Nanobody mutants against a Rap1a immunity protein domain

The target, a Rap1a immunity protein domain-containing protein from Rhodobacterales: MAVTGLAICPQVSLAEGFTGKDFSAWPVESQDSFIQTSVTMAGVVLTQLQPEKSTCIDKWYIGEGRRAERDAYIRETIIAYSNFHPSGTLLAILVEACGSLK
The starting binder, a nanobody: QVQLVESGGGLAQAGGSLRLSCAASGRILPFDIMAWFRQPPGKEREFVAAGEWLYDITYYADSVKGRFTISRDNAKNTVYLQMNSLKPEDTAVYYCAASKPPDSLDEDEFDYWGQGTQVTVSS

Co-folded model of the target and the binder:
Amino acid sequence: MAVTGLAICPQVSLAEGFTGKDFSAWPVESQDSFIQTSVTMAGVVLTQLQPEKSTCIDKWYIGEGRRAERDAYIRETIIAYSNFHPSGTLLAILVEACGSLK
Amino acid sequence: QVQLVESGGGLAQAGGSLRLSCAASGRILPFDIMAWFRQPPGKEREFVAAGEWLYDITYYADSVKGRFTISRDNAKNTVYLQMNSLKPEDTAVYYCAASKPPDSLDEDEFDYWGQGTQVTVSS
């Protein structure tokens, strides 16, 4: 038996039309602002829900002077996932770094 | 680039169990799909199981539901297929595959493939 044509449920609820391709066309300062604001928002949301994950994100993103390295990693990954919403790709990166977010 | 290496295949008796492993090298994000396919002797390759671990969603072919379990080691880029209550019909080469989130679980949606590991179930 083959699972031909089995549709995958939406992995992330994303707005249509904004993709990694759109992000890659932005000026670098706009790309930087998106990344910083998105990581900050994730940390703020998690302060109430999973504070240990908020702490992990802060340490991962800013800790030991690694901000520039993390920005580059996030930017390159969003660009590589050019058909996907950048917020979804960023979320997957934070889960990669800090584990499941409930 | 992602490389996938299967292991854990071999001979089993009907009713027995085997656990397959798929070690991934390279970048596999939690919302990427990792899957197992199999090719029985003389037949086309068919889907077995798949999962993604951002939302912990798994998929199974009807023929293996309740007998096989796909899982992932949180500490590693390794996916497992626990195969219980094995039947002679489970005899096949089992392949690990991976892809960015696809629209379907058809094999042509998968970008990366392992070399395969033989599973033989004797009656």

Residues were numbered sequentially along each chain as shown, not by an antibody scheme. Nothing here was measured at the bench: every structure and every effect on binding is a computed prediction.

The modelled site combined helical and loop surfaces of the target. The nanobody's first loop, CDR1, lay against the target's Tyr73, Thr77, Tyr81, Thr89, Ala92, Val95 and Glu96. CDR2 met Ile8, Val12, Leu91 and Val95. CDR3 ran beside the target's Gly5, Leu6 and Ile8, sharing backbone hydrogen bonds with the last two, and reached across to Ala80, Tyr81 and Phe84. The site was therefore largely greasy, with tyrosine hydroxyls, exposed backbone and a few charges offering polar partners.

Each mutant below was built on the incumbent, the best design up to that point, and replaced it only if predicted to bind better.

1. The first mutant put serine in place of Phe31, histidine in place of Asp32 and phenylalanine in place of Tyr55. In the starting design, Phe31 lay against the target's Tyr81, Thr89 and Ala92, Asp32 hydrogen-bonded to Tyr81, and Tyr55 rested on Val12. Together the mutations were predicted to impair binding, and the incumbent stayed. The mutant could not be placed reliably, so its new contacts are unknown. Serine may simply have been too small to fill the space of Phe31.

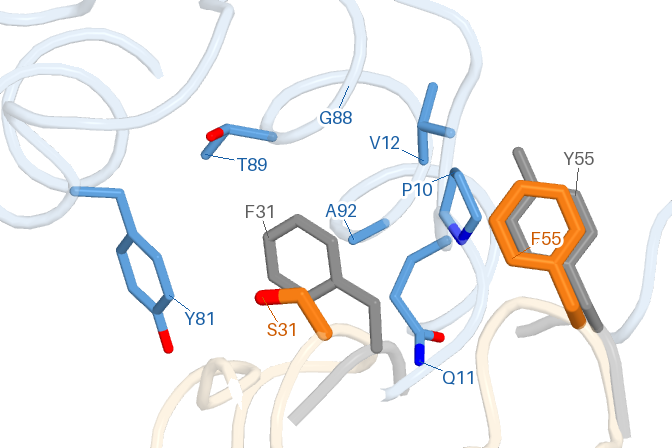
Tyr55 to phenylalanine and Phe31 to serine, laid onto the earlier pose near the target's Val12, Tyr81, Thr89 and Ala92, with old side chains gray, new ones orange and target residues blue. These views use one predicted model apiece and draw its polar contacts as dashes; some don't hold up in repeat predictions, and the text doesn't count them.

2. The same three positions changed again: tyrosine in place of Phe31, isoleucine in place of Asp32 and tryptophan in place of Tyr55. The old residues made the contacts just described. This mutant, too, was predicted to impair binding, and the starting design remained the incumbent. Its modelled pose was not trustworthy enough to read contacts from. One likely cost is that isoleucine's side chain cannot hydrogen-bond to the target's Tyr81 as Asp32 did.

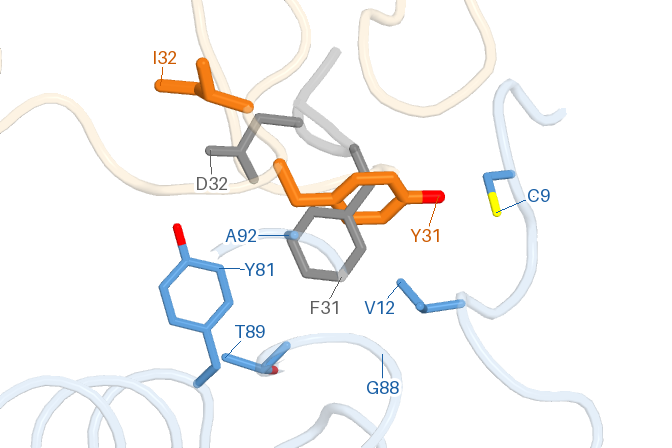
Phe31 to tyrosine and Asp32 to isoleucine, near the target's Tyr81, Thr89 and Ala92.

3. Here leucine took the place of Ile33 in CDR1, and serine the place of Ile57 in CDR2. Ile33 had lain against the target's Ile8, while Ile57 had no lasting contact. The pair was predicted to improve binding, and both mutations were carried forward in a new incumbent. The contacts do not explain the gain: neither new residue held a steady contact, and Asp103 lost its backbone hydrogen bond with Ile8.

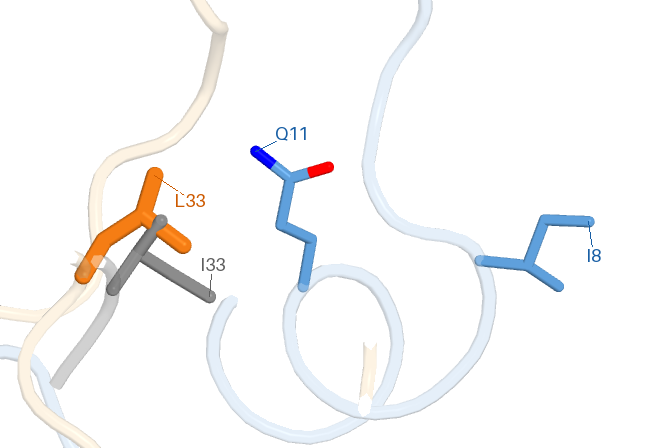
Ile33 to leucine, near the target's Ile8 and Gln11.

4. Methionine in place of Phe31, threonine in place of Asp32 and arginine in place of Leu54 came next. Phe31 and Asp32 kept their earlier partners, and Leu54 sat among the target's Leu91, Ala92 and Val95. Binding was predicted to be severely impaired, so the incumbent was kept. No dependable pose emerged. Arginine's charge was probably a poor match for the greasy patch that Leu54 had covered.

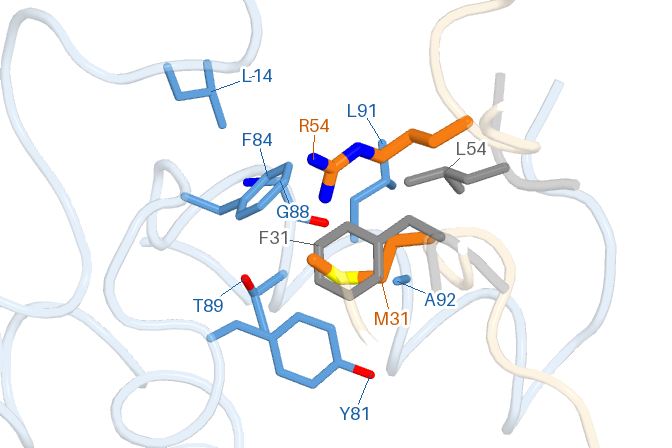
Phe31 to methionine and Leu54 to arginine, near the target's Tyr81, Thr89, Leu91 and Ala92.

5. This mutant carried serine in place of Asp56 and aspartate in place of Ser104. Asp56, in CDR2, had formed a salt bridge with the target's Lys102; Ser104, in CDR3, only grazed Gly5 and Leu6. The change was predicted to impair binding, and the incumbent held. Neither new residue kept a steady contact. Losing the charge pairing with Lys102 is a plausible cause, though the mutation at 104 cannot be ruled out.

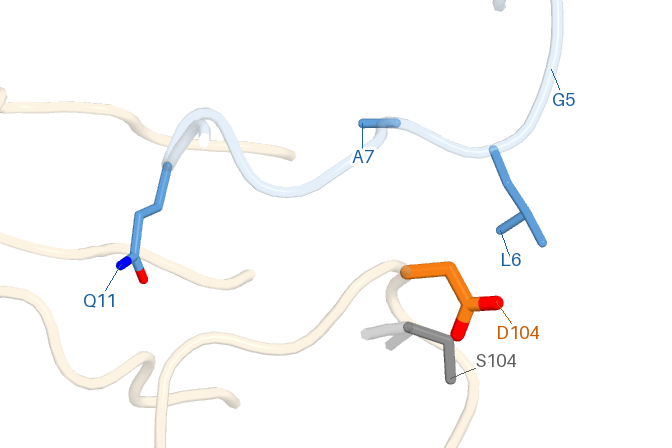
Ser104 to aspartate, near the target's Gly5, Leu6, Ala7 and Gln11.

6. Asparagine replaced Asp32, histidine replaced Tyr59 and alanine replaced Pro102. Asp32 was still bonded to the target's Tyr81, Tyr59 had a fleeting contact with Ala7, and the backbone of Pro102 hydrogen-bonded to Gln11. The prediction was of severely impaired binding; nothing was carried forward. The model gave no reliable placement. Asparagine is close to aspartate in size but uncharged, so the lost negative charge may have mattered.

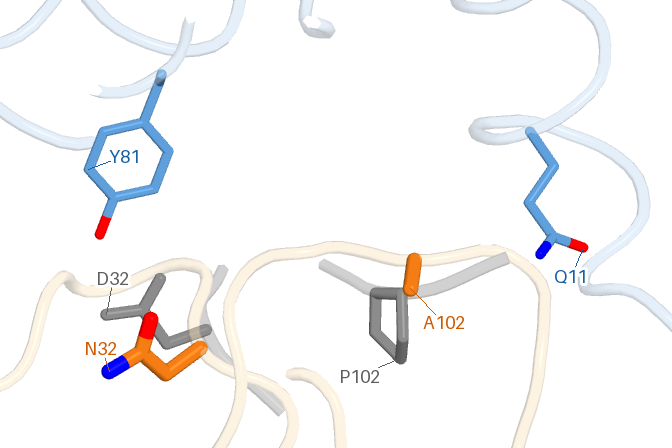
Asp32 to asparagine and Pro102 to alanine, laid onto the earlier pose near the target's Gln11 and Tyr81.

7. Serine in place of Asp32 was combined with methionine in place of Tyr59 and threonine in place of Ser104. Of the old residues, only Asp32 made a firm contact, with the target's Tyr81; the other two brushed Ala7 (Tyr59) and Gly5 and Leu6 (Ser104). Again binding was predicted to be severely impaired, and the incumbent was unchanged. The new contacts could not be read with confidence. Serine is shorter than aspartate and uncharged, which may have weakened the link to Tyr81.

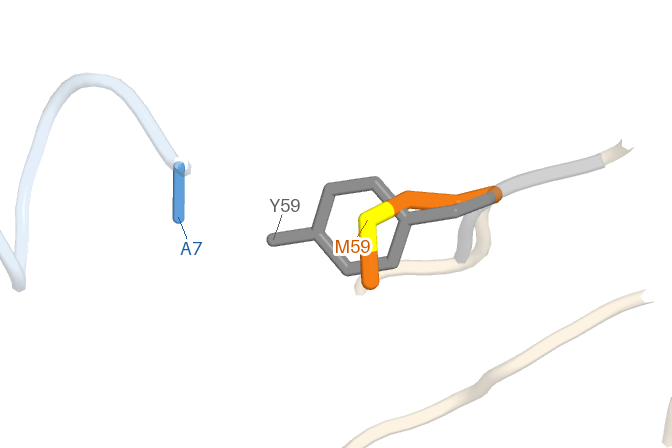
Tyr59 to methionine, laid onto the earlier pose near the target's Ala7.

8. Two CDR1 residues became tyrosine: Arg27 and Phe31. Arg27 had lain against the target's Tyr73 and Thr77 and hydrogen-bonded to both, while Phe31 covered Tyr81, Thr89 and Ala92. This mutant was predicted to impair binding severely, leaving the incumbent in place. Its pose was too uncertain to show replacement contacts. At position 31, the added hydroxyl may have suited the surroundings less well than phenylalanine's wholly nonpolar ring.

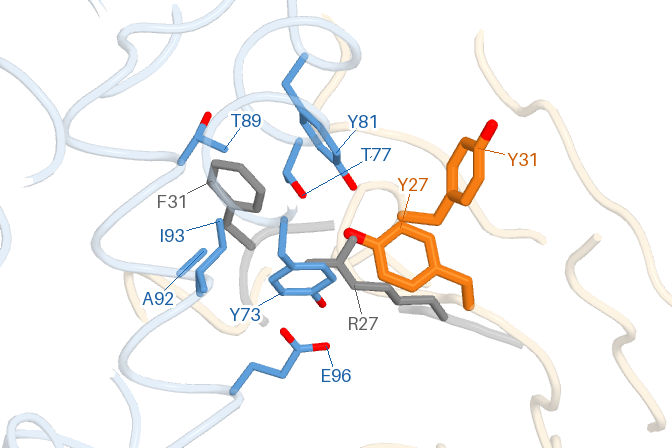
Phe31 and Arg27 to tyrosine, laid onto the earlier pose near the target's Tyr73, Thr77, Tyr81, Thr89 and Ala92.

9. Glycine replaced Arg27, and asparagine replaced Asp103. Arg27 held the same contacts with the target's Tyr73 and Thr77; Asp103 came only lightly near Leu6 and Gln11. Binding was predicted to be essentially unchanged, so the incumbent stayed. Gly27 touched nothing steadily, and Asn103 made only passing contact with Ala7 and Ile8. Elsewhere, Leu29 gained Ile93, Pro102 gained Phe84, and Lys100 exchanged its bond to the backbone of Ala80 for one to Tyr81. These gains may have offset the loss of Arg27.

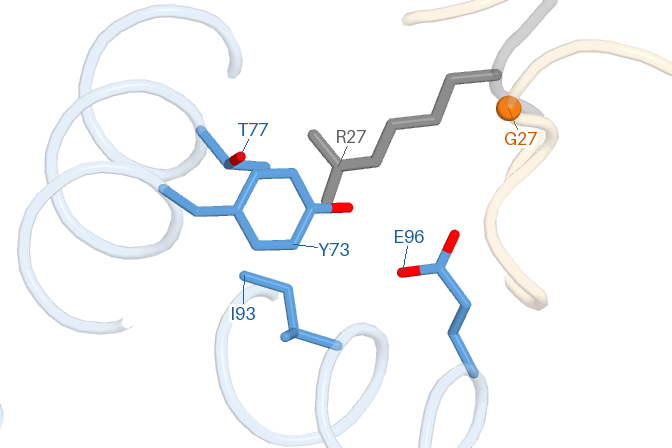
Arg27 to glycine, near the target's Tyr73, Thr77, Ile93 and Glu96.

10. Histidine in place of Arg27, asparagine in place of Asp32 and proline in place of Leu105 made up this mutant. Arg27 and Asp32 had their usual hydrogen bonds, to Tyr73 and Thr77 and to Tyr81 of the target; Leu105 had no steady contact in the incumbent. Severely impaired binding was predicted, and the mutations were dropped. The pose was unreliable. Proline restricts the backbone, which may have disturbed CDR3, but the three effects cannot be separated.

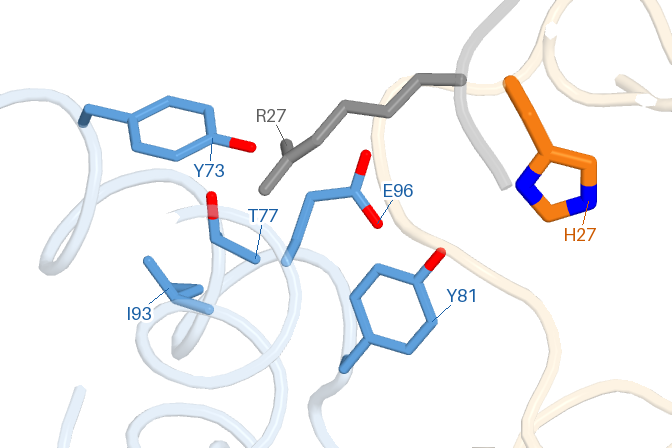
Arg27 to histidine, near the target's Tyr73, Thr77, Tyr81 and Glu96.

11. Lysine now stood in place of Arg27, with asparagine in place of Asp32 and histidine in place of Ser104. The old contacts were again those of Arg27 with the target's Tyr73 and Thr77, Asp32 with Tyr81, and Ser104 faintly with Gly5 and Leu6. The mutant was predicted to impair binding, and the incumbent survived. No contacts could be assigned reliably. Lysine preserved the positive charge at 27, so the loss of negative charge at 32 is one candidate cause.

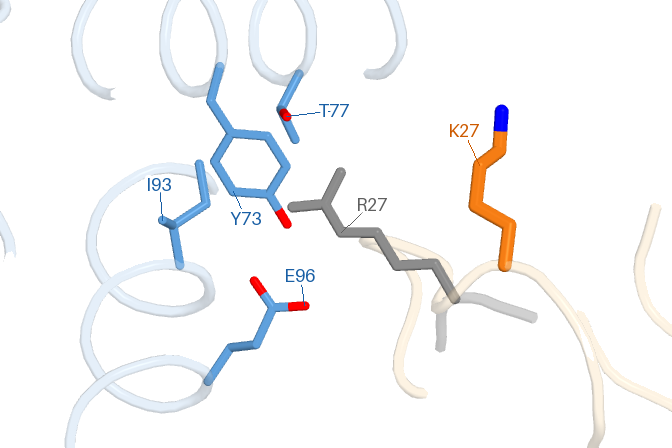
Arg27 to lysine, laid onto the earlier pose near the target's Tyr73, Thr77, Ile93 and Glu96.

12. Arginine replaced Tyr59, asparagine replaced Pro101 and serine replaced Pro102. Tyr59 had only grazed the target's Ala7, Pro101 lay against Tyr81 and Phe84, and the backbone of Pro102 bonded to Gln11. Together they were predicted to improve binding, and all three entered a new incumbent. The pose shifted. Asn101 now lay against Tyr81 and Asn83, its side chain hydrogen-bonding to Ser82 and to the backbone of Ser82 and Asn83, while its own backbone bonded to Asn83. Arg59 had no steady contact, and Ser102 skimmed Phe84. Asparagine's polar amide probably suited this exposed backbone better than proline.

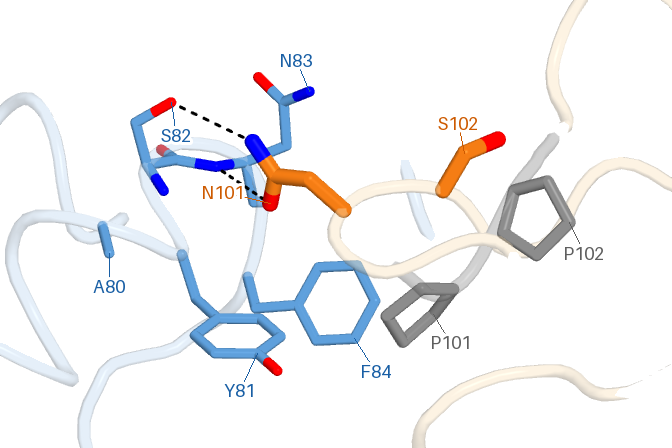
Pro101 to asparagine and Pro102 to serine, with the old binder laid onto the new pose near the target's Tyr81, Ser82, Asn83 and Phe84.

13. Glutamate took the place of Asp56 and asparagine the place of Asp103. Asp56 formed its salt bridge with the target's Lys102, and Asp103 lightly touched Ser13. Binding was predicted to be severely impaired, so the incumbent remained. Yet Glu56 kept the salt bridge and lay against Lys102, while Asn103 grazed Leu6, Ile8 and Cys9. Asn101 lost its bond to Ser82, but the contacts do not clearly account for so large a drop.

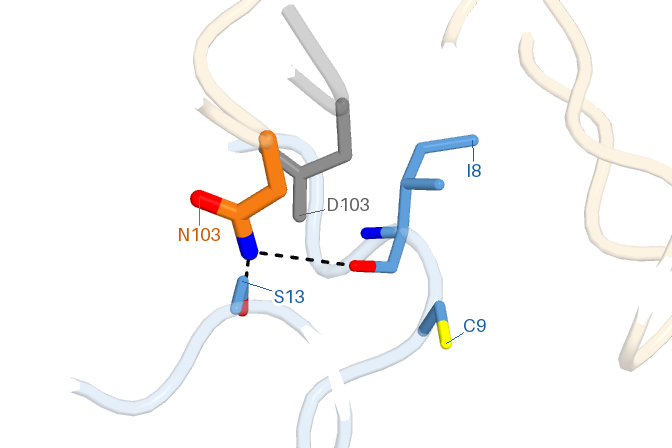
Asp103 to asparagine, near the target's Ile8, Cys9 and Ser13.

14. Serine replaced Pro30, alanine replaced Ser99 and methionine replaced Asp103. Pro30 had lain against the target's Ala92 and Val95, Ser99 touched nothing steadily, and Asp103 only brushed Ser13. The combination was predicted to improve binding, and it became the incumbent. Met103 settled against Ile8, Leu14 and Phe84 and shared a backbone hydrogen bond with Ile8. Ser30 kept only slight contact, Ala99 none, and Leu54 lost Val95. Methionine's greasy side chain plausibly suited these neighbors better than a charged aspartate, though no mutant tested it alone.

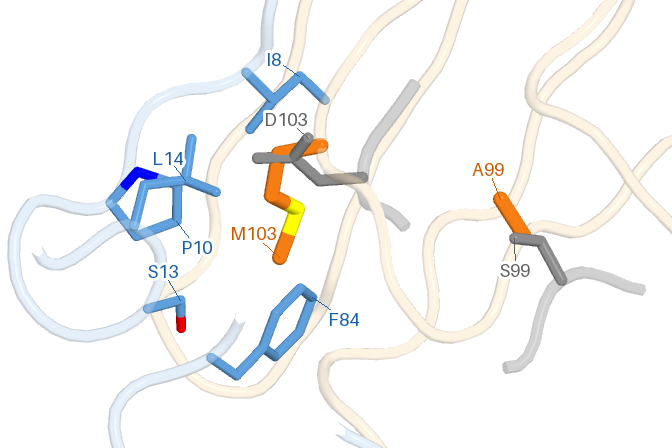
Asp103 to methionine and Ser99 to alanine, near the target's Ile8, Ser13, Leu14 and Phe84.

15. Valine in place of Leu33, arginine in place of Ser57 and histidine in place of Thr58 all fell near the target's Ile8. Leu33 and Ser57 now lay against it, and Thr58 just reached it. This mutant was predicted to impair binding severely, and the incumbent stood. None of the three new residues held a steady contact. Met103 and Leu105 also lost their backbone hydrogen bonds with Ile8 and Leu6, and Leu105 its packing on Leu6. The larger side chains at 57 and 58 may have crowded this edge.

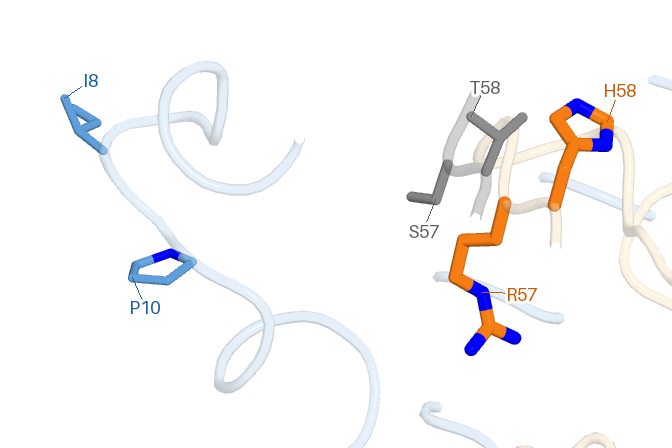
Ser57 to arginine and Thr58 to histidine, near the target's Ile8 and Pro10.

16. Aspartate replaced both Ser30 and Leu105, and isoleucine replaced Asn101. Ser30 lightly touched the target's Ala92 and Val95, Asn101 held its hydrogen bonds to Ser82 and Asn83, and Leu105 lay against Leu6, Ala7 and Ile8 while sharing a backbone bond with Leu6. Severely impaired binding was the prediction, and the mutations were discarded. The pose could not be trusted. A charged residue at 105 was probably unwelcome among such greasy neighbors.

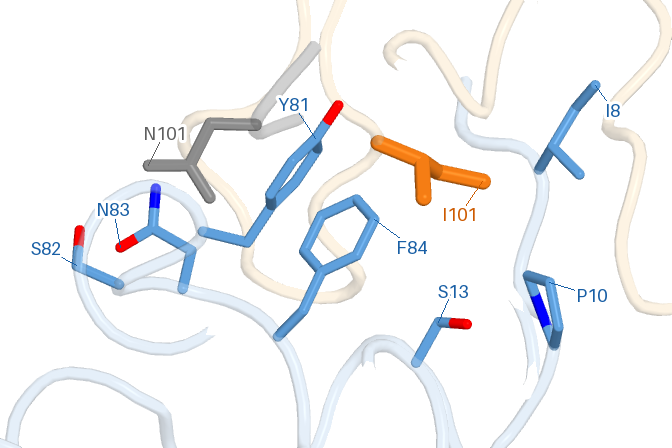
Asn101 to isoleucine, laid onto the earlier pose near the target's Tyr81, Ser82, Asn83 and Phe84.

17. Serine in place of Asp32 returned, now with glycine in place of both Ala50 and Ser104. Asp32 still bonded to the target's Tyr81, Ala50 came close to Ile8, and Ser104 grazed Leu6 and Ala7. The mutant was predicted to impair binding severely and left the incumbent untouched. Its contacts were unresolved. Glycine loosens a backbone, so added flexibility at 50 and 104 may have contributed.

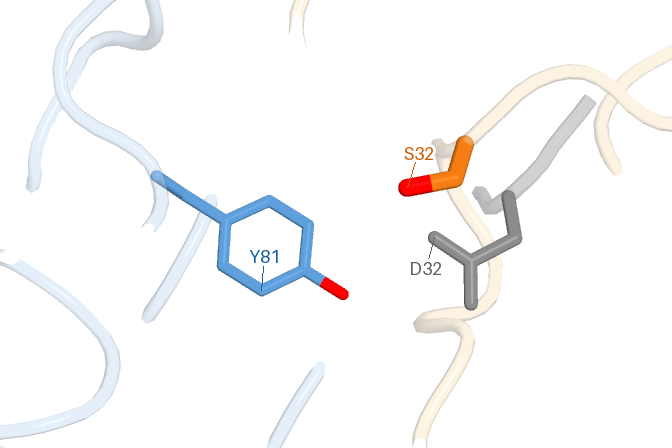
Asp32 to serine, near the target's Tyr81.

18. Serine once more replaced Asp32, alongside glycine in place of Leu54 and tyrosine in place of Lys100. Asp32 and Lys100 both hydrogen-bonded to the target's Tyr81, and Leu54 covered Leu91 and Ala92. Binding was predicted to suffer a severe impairment, and the incumbent was retained. No firm pose was obtained. Glycine has no side chain with which to cover the greasy surface beneath Leu54.

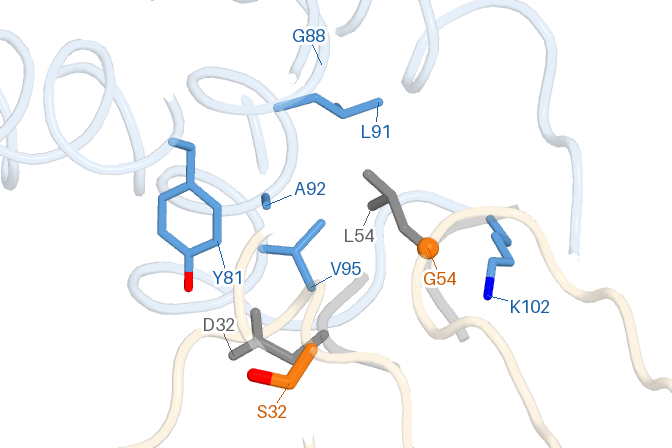
Leu54 to glycine and Asp32 to serine, laid onto the earlier pose near the target's Tyr81, Leu91, Ala92 and Val95.

19. Valine replaced Ala50, isoleucine replaced Tyr55 and lysine replaced Asn101. Ala50 approached the target's Ile8, Tyr55 rested on Val12, and Asn101 kept its hydrogen bonds to Ser82 and Asn83. The mutant was predicted to impair binding severely, and the incumbent was not displaced. Its modelled position was too doubtful for contacts to be assigned. Lysine, like isoleucine before it, lacks the amide with which asparagine could meet the target's Tyr81-to-Asn83 stretch.

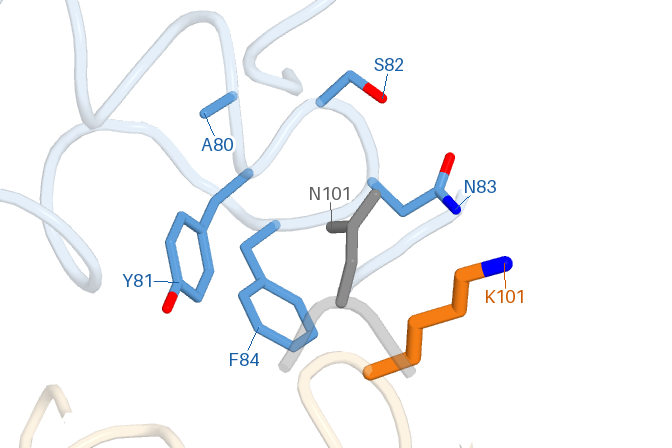
Asn101 to lysine, near the target's Tyr81, Ser82, Asn83 and Phe84.

The overall best was the mutant from trial 14, which was predicted to bind far better than the starting design and was modelled with confidence: QVQLVESGGGLAQAGGSLRLSCAASGRILSFDLMAWFRQPPGKEREFVAAGEWLYDSTRYADSVKGRFTISRDNAKNTVYLQMNSLKPEDTAVYYCAAAKNSMSLDEDEFDYWGQGTQVTVSS

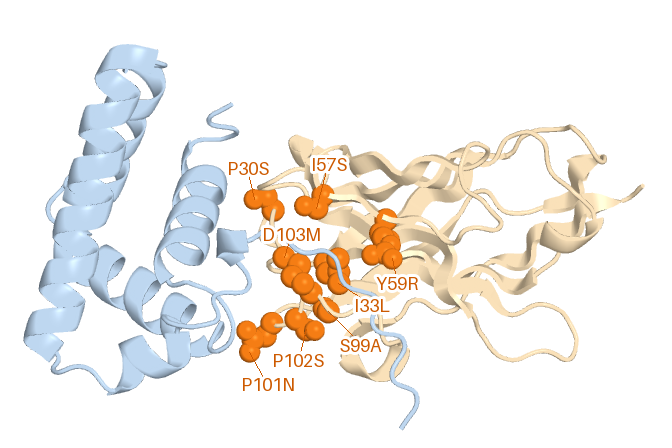
The whole final complex, with the target pale blue, the binder pale orange and the side chains that differ from the start shown as orange spheres.

What this target wants from a binder, according to the predictions, is a greasy surface with a few well-placed polar groups. In CDR1, they favor phenylalanine at 31 against the target's Tyr81, Thr89 and Ala92, and aspartate at 32 bonded to Tyr81. Every replacement tried at either position fell in a losing mutant, though always with other mutations. Arg27 reached Tyr73, Thr77 and finally Glu96, but glycine there, paired with a change at 103, cost nothing, so its importance is uncertain.

In CDR2, the predictions favor leucine at 54 over Leu91 and Ala92, tyrosine at 55 on Val12, and aspartate at 56 paired with Lys102. Charge or glycine at 54 is best avoided. A longer acid at 56 kept the salt bridge yet came in a losing pair. Arginine at 59 arrived with a gain and finally met Leu6 and the backbone of Ala7.

In CDR3, asparagine at 101 is favored for the polar stretch at Ser82 and Asn83; isoleucine and lysine there both appeared in losing mutants. Methionine at 103 fits the greasy group of Ile8, Leu14 and Phe84, and leucine at 105 suits Leu6, Ala7 and Ile8, where proline and aspartate fared badly in combination. Small residues near Ile8, such as Ser57 and Thr58, also seem safer than bulky ones. Since nearly all these lessons come from mutations made together, single mutants would be the natural next test.